Substitutions in a nanobody directed at a maleylpyruvate isomerase family protein

The target was a maleylpyruvate isomerase family protein from the Terrabacteria group, or possibly one domain of it, with the sequence: MSEQSSEIERNRAELKRMRAIVTRLDDEELSRPVNESWTVAGVLAHVAFWDGRALFLVEKLVRGEPLSPSDEEPEDVDWINDATRPLIHAIPPRRAADLALSLAEAVDERLASLKPELVRKTWPSDPTSPVNASRAEHRGEHLDEIEASLRN

The starting nanobody, numbered sequentially rather than by an antibody scheme, was: QVQLVESGGGLVQAGGSLRLSCAASGSLYRIIAMGWYRQAPGKERELVAAITSGGSTHYADSVKGRFTISRDNAKNTVYLQMNSLKPEDTAVYYCNFVTYGSERGYGERSRYWGKGTPVTVSS

All structures and outcomes below were computed, and none was confirmed by experiment.

The first candidate, carrying Tyr100His and Ser110Thr in the binder's CDR3 loop, was predicted to perform on a par with the starting design. Tyr100 had packed against target Glu137 and His138 and hydrogen-bonded to the His138 backbone; histidine kept the packing but bonded to Glu141 instead. Thr110 gave up the serine's bond to the backbone of target Val77 and rested against Glu75. These exchanges may have roughly cancelled, and the starting design remained the incumbent.

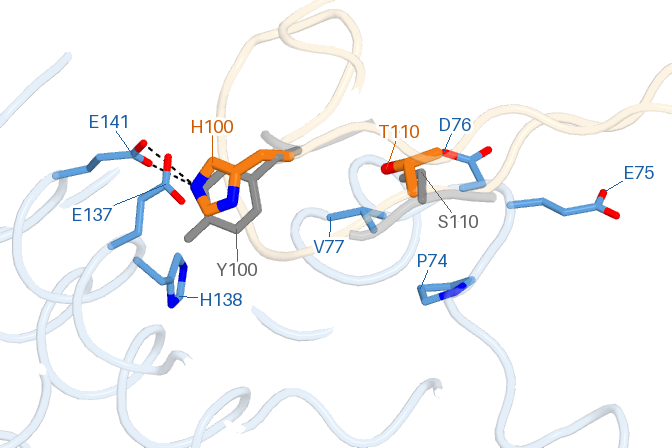
Tyr100His and Ser110Thr, with old side chains in gray, new ones in orange, and target residues including Glu75, Val77, His138 and Glu141 in blue. Dashes in these pictures mark polar contacts in a single prediction; the text counts only contacts that most of the models share.

When Ser102Leu and Glu108Asn were introduced into CDR3, predicted binding declined sharply. No reliable bound structure emerged, so only the original contacts could be examined. Ser102 had hydrogen-bonded to target Asp78, while Glu108 had packed on Trp50, bonded to Asn132 and formed a salt bridge with Arg135. Leucine lacks a hydroxyl and asparagine a charge, so either loss could have contributed.

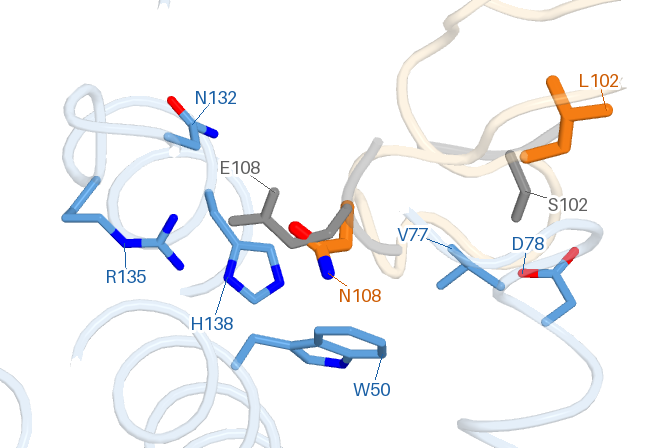
Ser102Leu and Glu108Asn with target Trp50, Asp78, Asn132 and Arg135.

Combining His58Trp in CDR2 with Arg111Gln in CDR3 hurt predicted binding severely, and the binder could not be placed with confidence. His58 had lain against target Pro127, where tryptophan might have been too bulky. Arg111 had formed a salt bridge with target Glu73 and a backbone hydrogen bond with Pro74, and neutral glutamine could not supply the same attraction to this acidic loop.

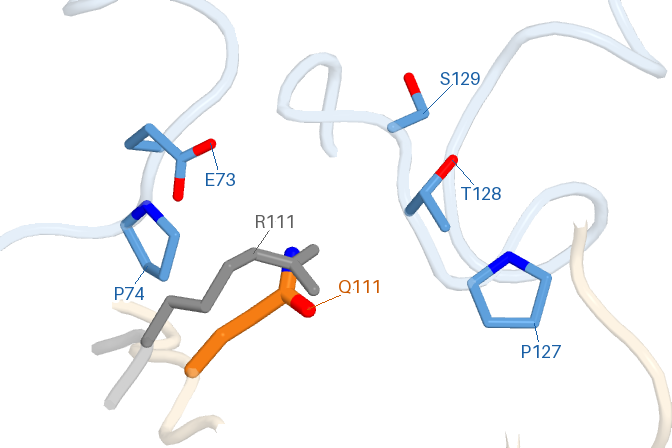
Arg111Gln with target Glu73, Pro74 and Thr128.

The computed effect of Ala33Val in CDR1 and Val98Ile in CDR3 was improved engagement, and this candidate became the incumbent. Ala33 had packed on target Trp123, whereas valine only grazed Pro127. Val98 had made no persistent contact, and isoleucine just reached target Glu73, Pro127 and Thr128. Elsewhere, binder Tyr100 gained a hydrogen bond to Glu141, and binder Glu108 and Arg111 gained packing on His138 and Glu72, respectively, although Arg109 lost a bond to the Pro130 backbone. The slightly larger hydrophobic side chains may have helped seat CDR3, since their own contacts explained little.

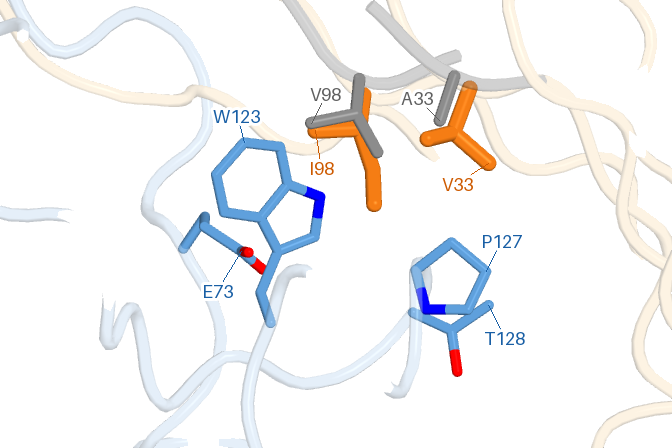
Ala33Val and Val98Ile with target Glu73, Trp123, Pro127 and Thr128.

The CDR3 mutations Arg109Asn and Arg111His were expected to weaken binding greatly, and yielded no dependable model of the complex. Both arginines had formed salt bridges with target Glu73, with Arg109 also packing on Trp123 and Arg111 on Glu72. The shorter, largely uncharged replacements presumably left this acidic patch without a partner.

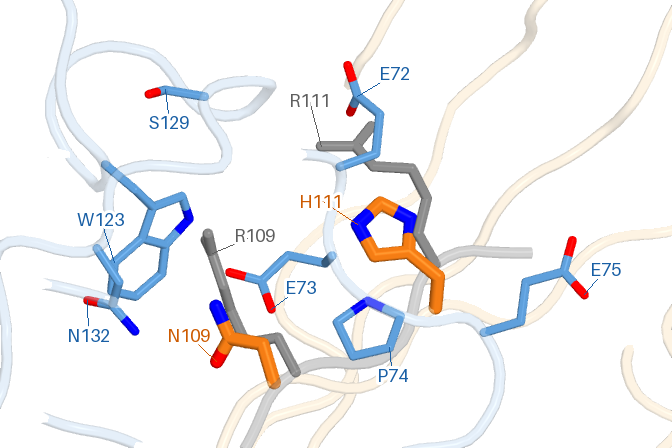
Arg109Asn and Arg111His with target Glu72, Glu73 and Trp123.

The candidate with Ser110Ile and Arg111Asn probably bound far less strongly than the incumbent, its predicted position again being uncertain. Isoleucine removed the hydroxyl that had bonded to the backbone of target Val77 and added branched bulk. Asparagine lacked the charge and reach with which Arg111 had engaged target Glu73 and the Thr128 backbone. Either mutation could have unsettled this stretch of CDR3.

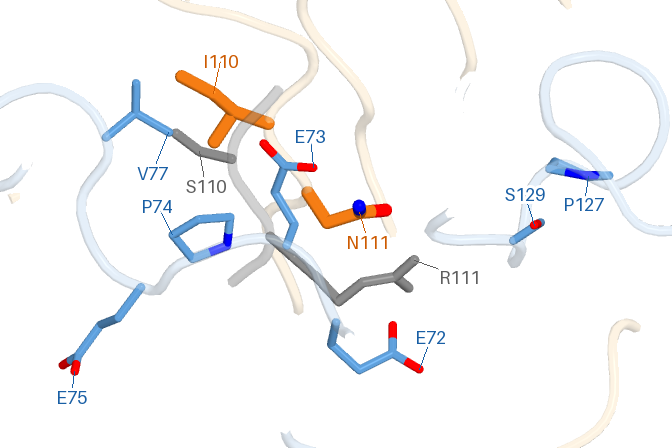
Ser110Ile and Arg111Asn with target Glu72, Glu73 and Val77.

Against the target, the form bearing His58Lys in CDR2 and Tyr106Arg in CDR3 was predicted to outperform the incumbent, and so replaced it. Lys58 kept the histidine's packing on target Pro127 and added a salt bridge with Asp126 and a hydrogen bond to Thr128. Tyr106 had lain against target Trp38, His46, His142 and Glu145, bonding to Asn35 and Glu145; arginine packed on His142 and formed a salt bridge with Glu145. Each mutation thus placed a positive charge beside a carboxylate, which plausibly outweighed the lost aromatic packing, though their shares could not be separated.

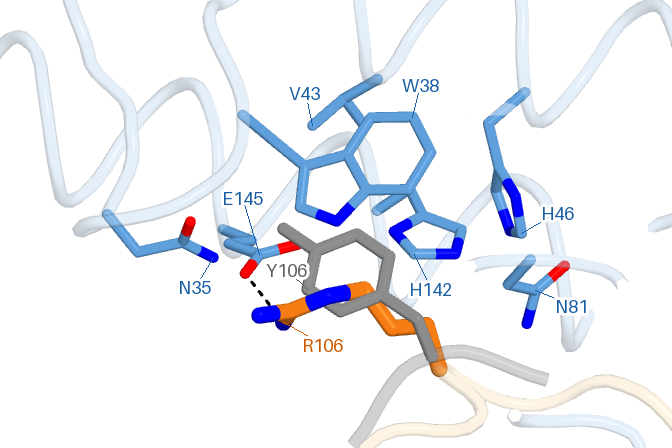
Tyr106Arg with target Asn35, Trp38, His46, His142 and Glu145.

With Val33Tyr in CDR1 and Arg109Gly in CDR3, predicted binding fell steeply and no credible arrangement was found. Val33 had only brushed target Trp123 and Pro127, but there may have been no room for a tyrosine ring. Glycine removed the whole side chain that had packed on target Trp123 and Asn132 and paired with Glu73, and it may also have loosened the loop.

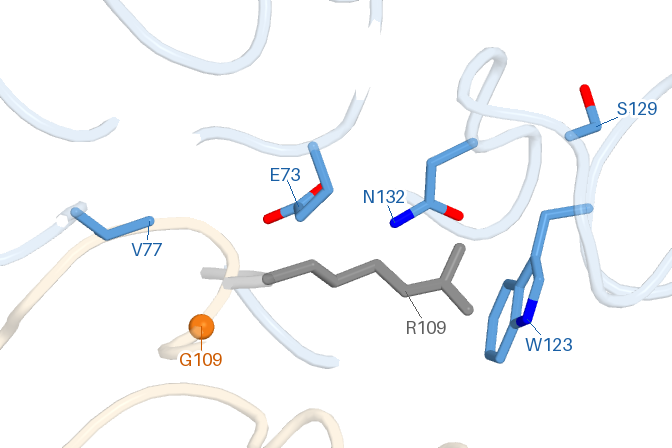
Arg109Gly with target Glu73, Trp123 and Asn132.

The pairing of Arg30Lys in CDR1 with Ile98Tyr in CDR3 was highly detrimental to predicted binding. Lys30, although still positive, did not maintain the arginine's salt bridge with target Glu141. Tyr98 kept the isoleucine's packing on target Glu73, added packing on Thr128, and hydrogen-bonded to Glu73 and the Thr128 backbone. These contacts did not account for so large a decline; one possibility was that the ring crowded a site also used by binder Arg109 and Arg111.

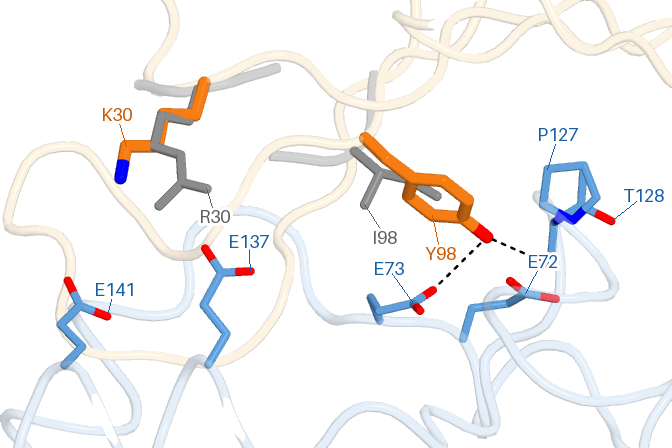
Arg30Lys and Ile98Tyr with target Glu73, Thr128, Glu137 and Glu141.

Modelled engagement with Arg30Leu in CDR1 and Gly107Ser in CDR3 was comparable to that of the incumbent, which was retained. Leu30 lost the salt bridge with target Glu141 and made no lasting contact, while Ser107, like glycine, only skimmed target His138 and Glu141. The Arg30 salt bridge therefore appeared dispensable, pointing to Tyr98 as the likelier cause of the preceding decline.

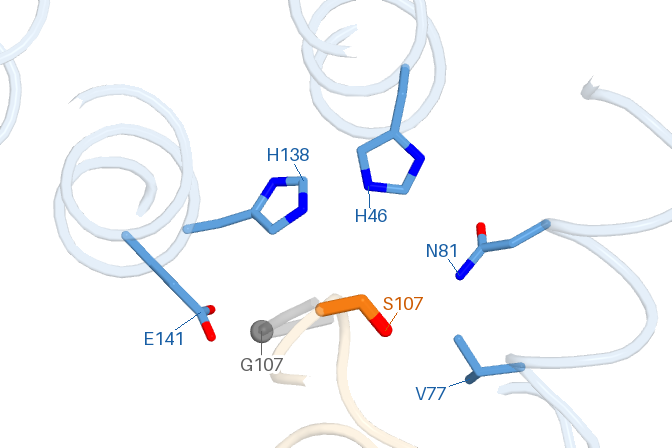
Gly107Ser with target His138 and Glu141.

Ser110Ala and Tyr112Phe, both in CDR3, were expected to improve binding and were carried into a new incumbent. Ala110 lost the bond to the backbone of target Val77 and sat lightly against Glu73, Pro74, Glu75 and Val77. Phe112 kept the tyrosine's packing on target Glu75 but not on Asp76. Binder Tyr100 regained a bond to Glu141 while losing one to the His138 backbone, and the backbone of binder Glu103 bonded to Asp78. Salt bridges from binder Arg30 to Glu141 and Arg104 to Asp78 disappeared. The contacts offered no clear explanation, though shedding the hydroxyls may have lowered the cost of removing water from the loop.

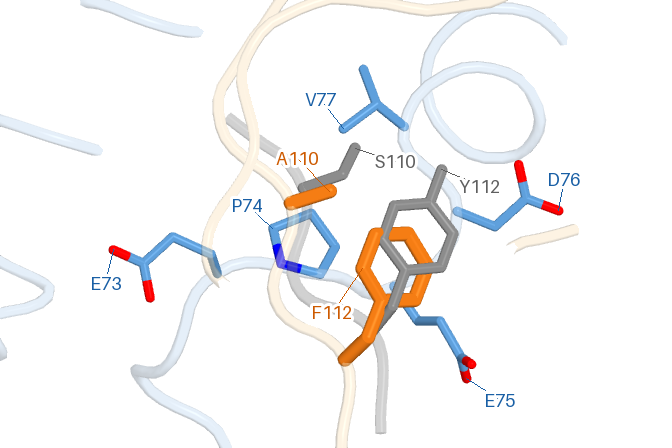
Ser110Ala and Tyr112Phe with target Glu75, Asp76 and Val77.

The candidate containing Arg30Tyr in CDR1 and Arg111Leu in CDR3 probably bound much less strongly. Tyr30 made no steady contact in place of the arginine's salt bridge, by then with target Glu137. Leu111 preserved packing on target Glu72 and Glu73 and the backbone bond with Pro74, but lost the Glu73 salt bridge and the bond to the Thr128 backbone. Since position 30 had tolerated leucine, the result suggested that position 111 needed arginine's charged tip as well as its packing.

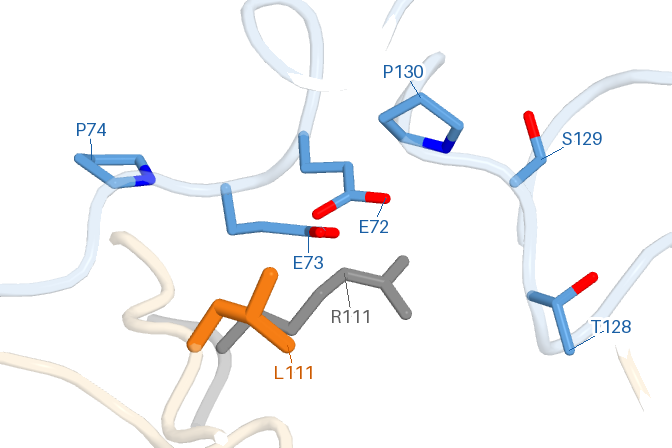
Arg111Leu with target Glu72, Glu73, Pro74 and Thr128.

The form with Lys58Arg in CDR2 and Arg106Phe in CDR3 performed worse than the incumbent in the predictions. Arg58 kept the salt bridge with target Asp126 but lost the lysine's contacts with Pro127 and Thr128. In the incumbent, Arg106 lay against target Trp38, His46, Asn81 and His142, with hydrogen bonds to the latter two and a salt bridge with Glu145. Phenylalanine packed on Trp38, Val43, His46 and His142 without those polar interactions. Charge alone at 58, or packing alone at 106, may have been insufficient.

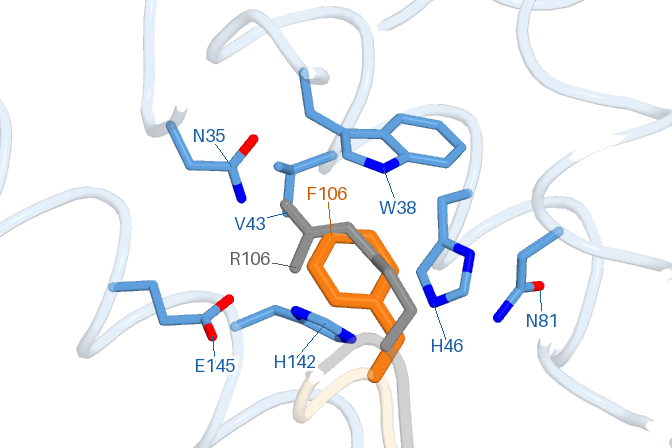
Arg106Phe with target Trp38, Val43, His46, His142 and Glu145.

When Arg30Gly in CDR1 and Arg111Val in CDR3 entered the incumbent, predicted binding dropped drastically, leaving no trustworthy placement. Glycine could not pair with target Glu137, nor valine with Glu73. As with the earlier replacements of Arg111, lost charge and reach at the acidic loop offered the likelier explanation.

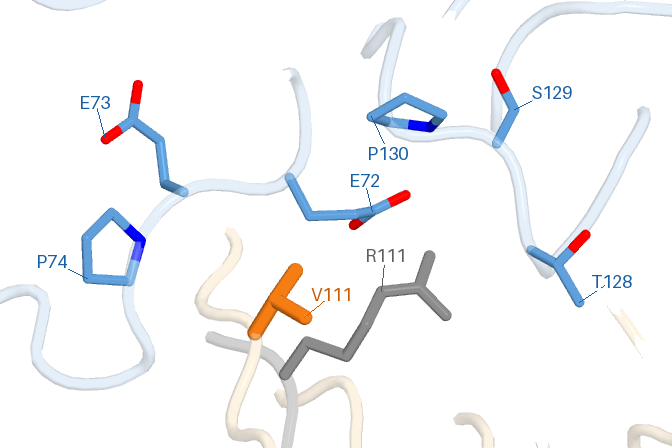
Arg111Val with target Glu72, Glu73, Pro74 and Thr128.

Lys58Tyr in CDR2 together with Arg106Tyr in CDR3 hurt predicted binding. Tyr58 packed on target Pro127 but lost the interactions with Asp126 and Thr128. Restored Tyr106 packed broadly, including on target Trp38, Val43 and His142, and hydrogen-bonded to Asn35 and Glu145, but could not form the salt bridge. Extensive aromatic contact apparently did not compensate for removing both positive charges.

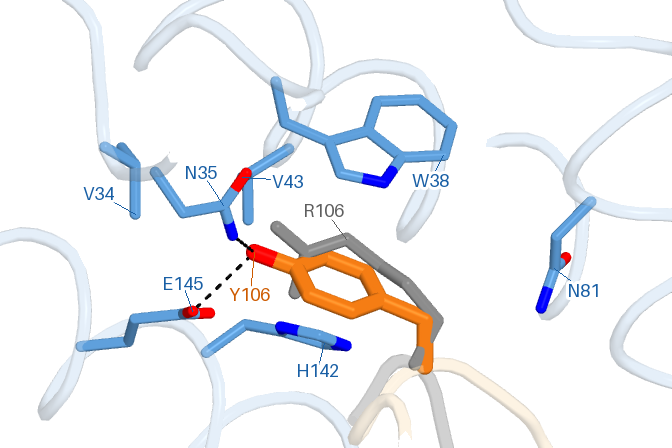
Arg106Tyr with target Asn35, Trp38, Val43, His142 and Glu145.

The predicted effect of Ser102Leu and Arg106Gly, both in CDR3, was reduced engagement. Leu102 lost the hydrogen bond to target Asp78 and found no stable substitute, while Gly106 retained only a faint contact with His142. Binder Tyr100 and Gly107 also lost their bonds to target Glu141 and His138, respectively. The decline was milder than when Ser102Leu had accompanied Glu108Asn, hinting that Glu108 mattered in that earlier candidate, although the backgrounds differed.

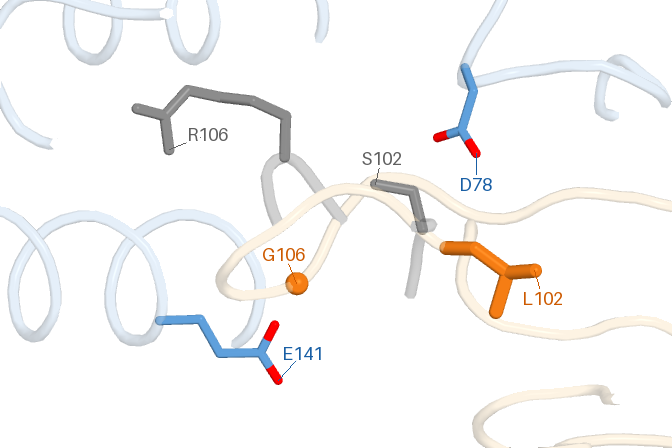
Ser102Leu and Arg106Gly with target Asp78 and Glu141, the old binder superimposed on the new pose.

Arg30Gly in CDR1 combined with Ile98Tyr in CDR3 was expected to weaken binding considerably. Gly30 lost the salt bridge with target Glu137. Where isoleucine had only grazed target Glu73 and Pro127, Tyr98 bonded to Glu73 and packed on it and Trp123. However, binder Tyr100, Glu103 and Arg106 lost contacts with Glu141, Asp78 and Trp38, respectively, consistent with the larger ring displacing CDR3.

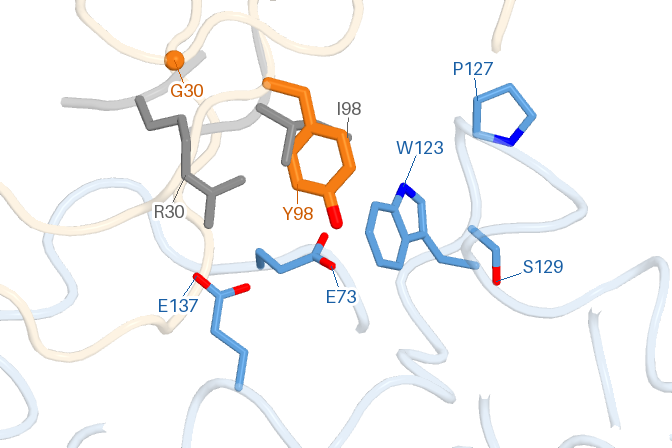
Arg30Gly and Ile98Tyr with target Glu73, Trp123, Pro127 and Glu137.

The best design overall therefore carried Ala33Val, His58Lys, Val98Ile, Tyr106Arg, Ser110Ala and Tyr112Phe. It was predicted to bind far better than the starting nanobody, through a confidently modelled interface.

Its sequence was: QVQLVESGGGLVQAGGSLRLSCAASGSLYRIIVMGWYRQAPGKERELVAAITSGGSTKYADSVKGRFTISRDNAKNTVYLQMNSLKPEDTAVYYCNFITYGSERGRGERARFWGKGTPVTVSS

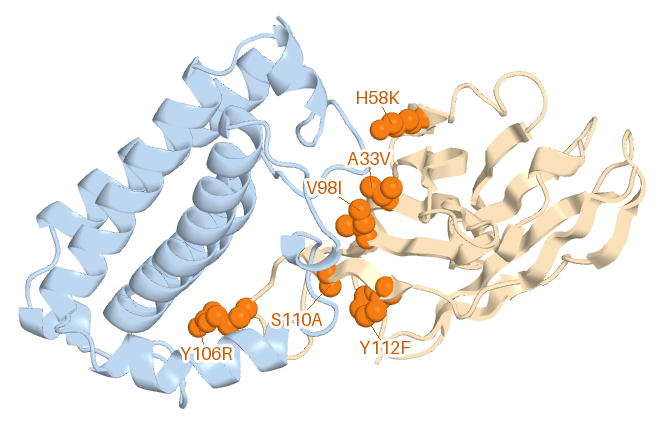
The final complex, with the target in pale blue, the binder in pale orange and side chains differing from the start as orange spheres.

Taken together, the predictions favored a binder that met the target's acidic surface with long, positively charged side chains, although mutations always came in pairs and each assignment remained an inference. Arginines at binder positions 109 and 111, converging on target Glu73, appeared most important, since every candidate replacing either fared far worse. Lys58 facing target Asp126 and Arg106 facing Glu145 were favored together over the alternatives tried. The best design also kept binder Glu108 against target Arg135, Ser102 bonded to Asp78, Arg104 paired with Asp82, and Tyr100 against Glu137 and Glu141.

Around these polar anchors, the predictions favored modest aliphatic residues at binder positions 33 and 98, near target Trp123 and Pro127, with alanine at 110 and phenylalanine at 112 beside target Glu75. Arg30 seemed less critical, and positions 100 and 107 tolerated histidine and serine. The changes to avoid were removing charge at 109 or 111, and probably at 106 or 108, replacing Lys58, placing leucine at 102, and adding bulk such as tyrosine at 33 or 98 or isoleucine at 110.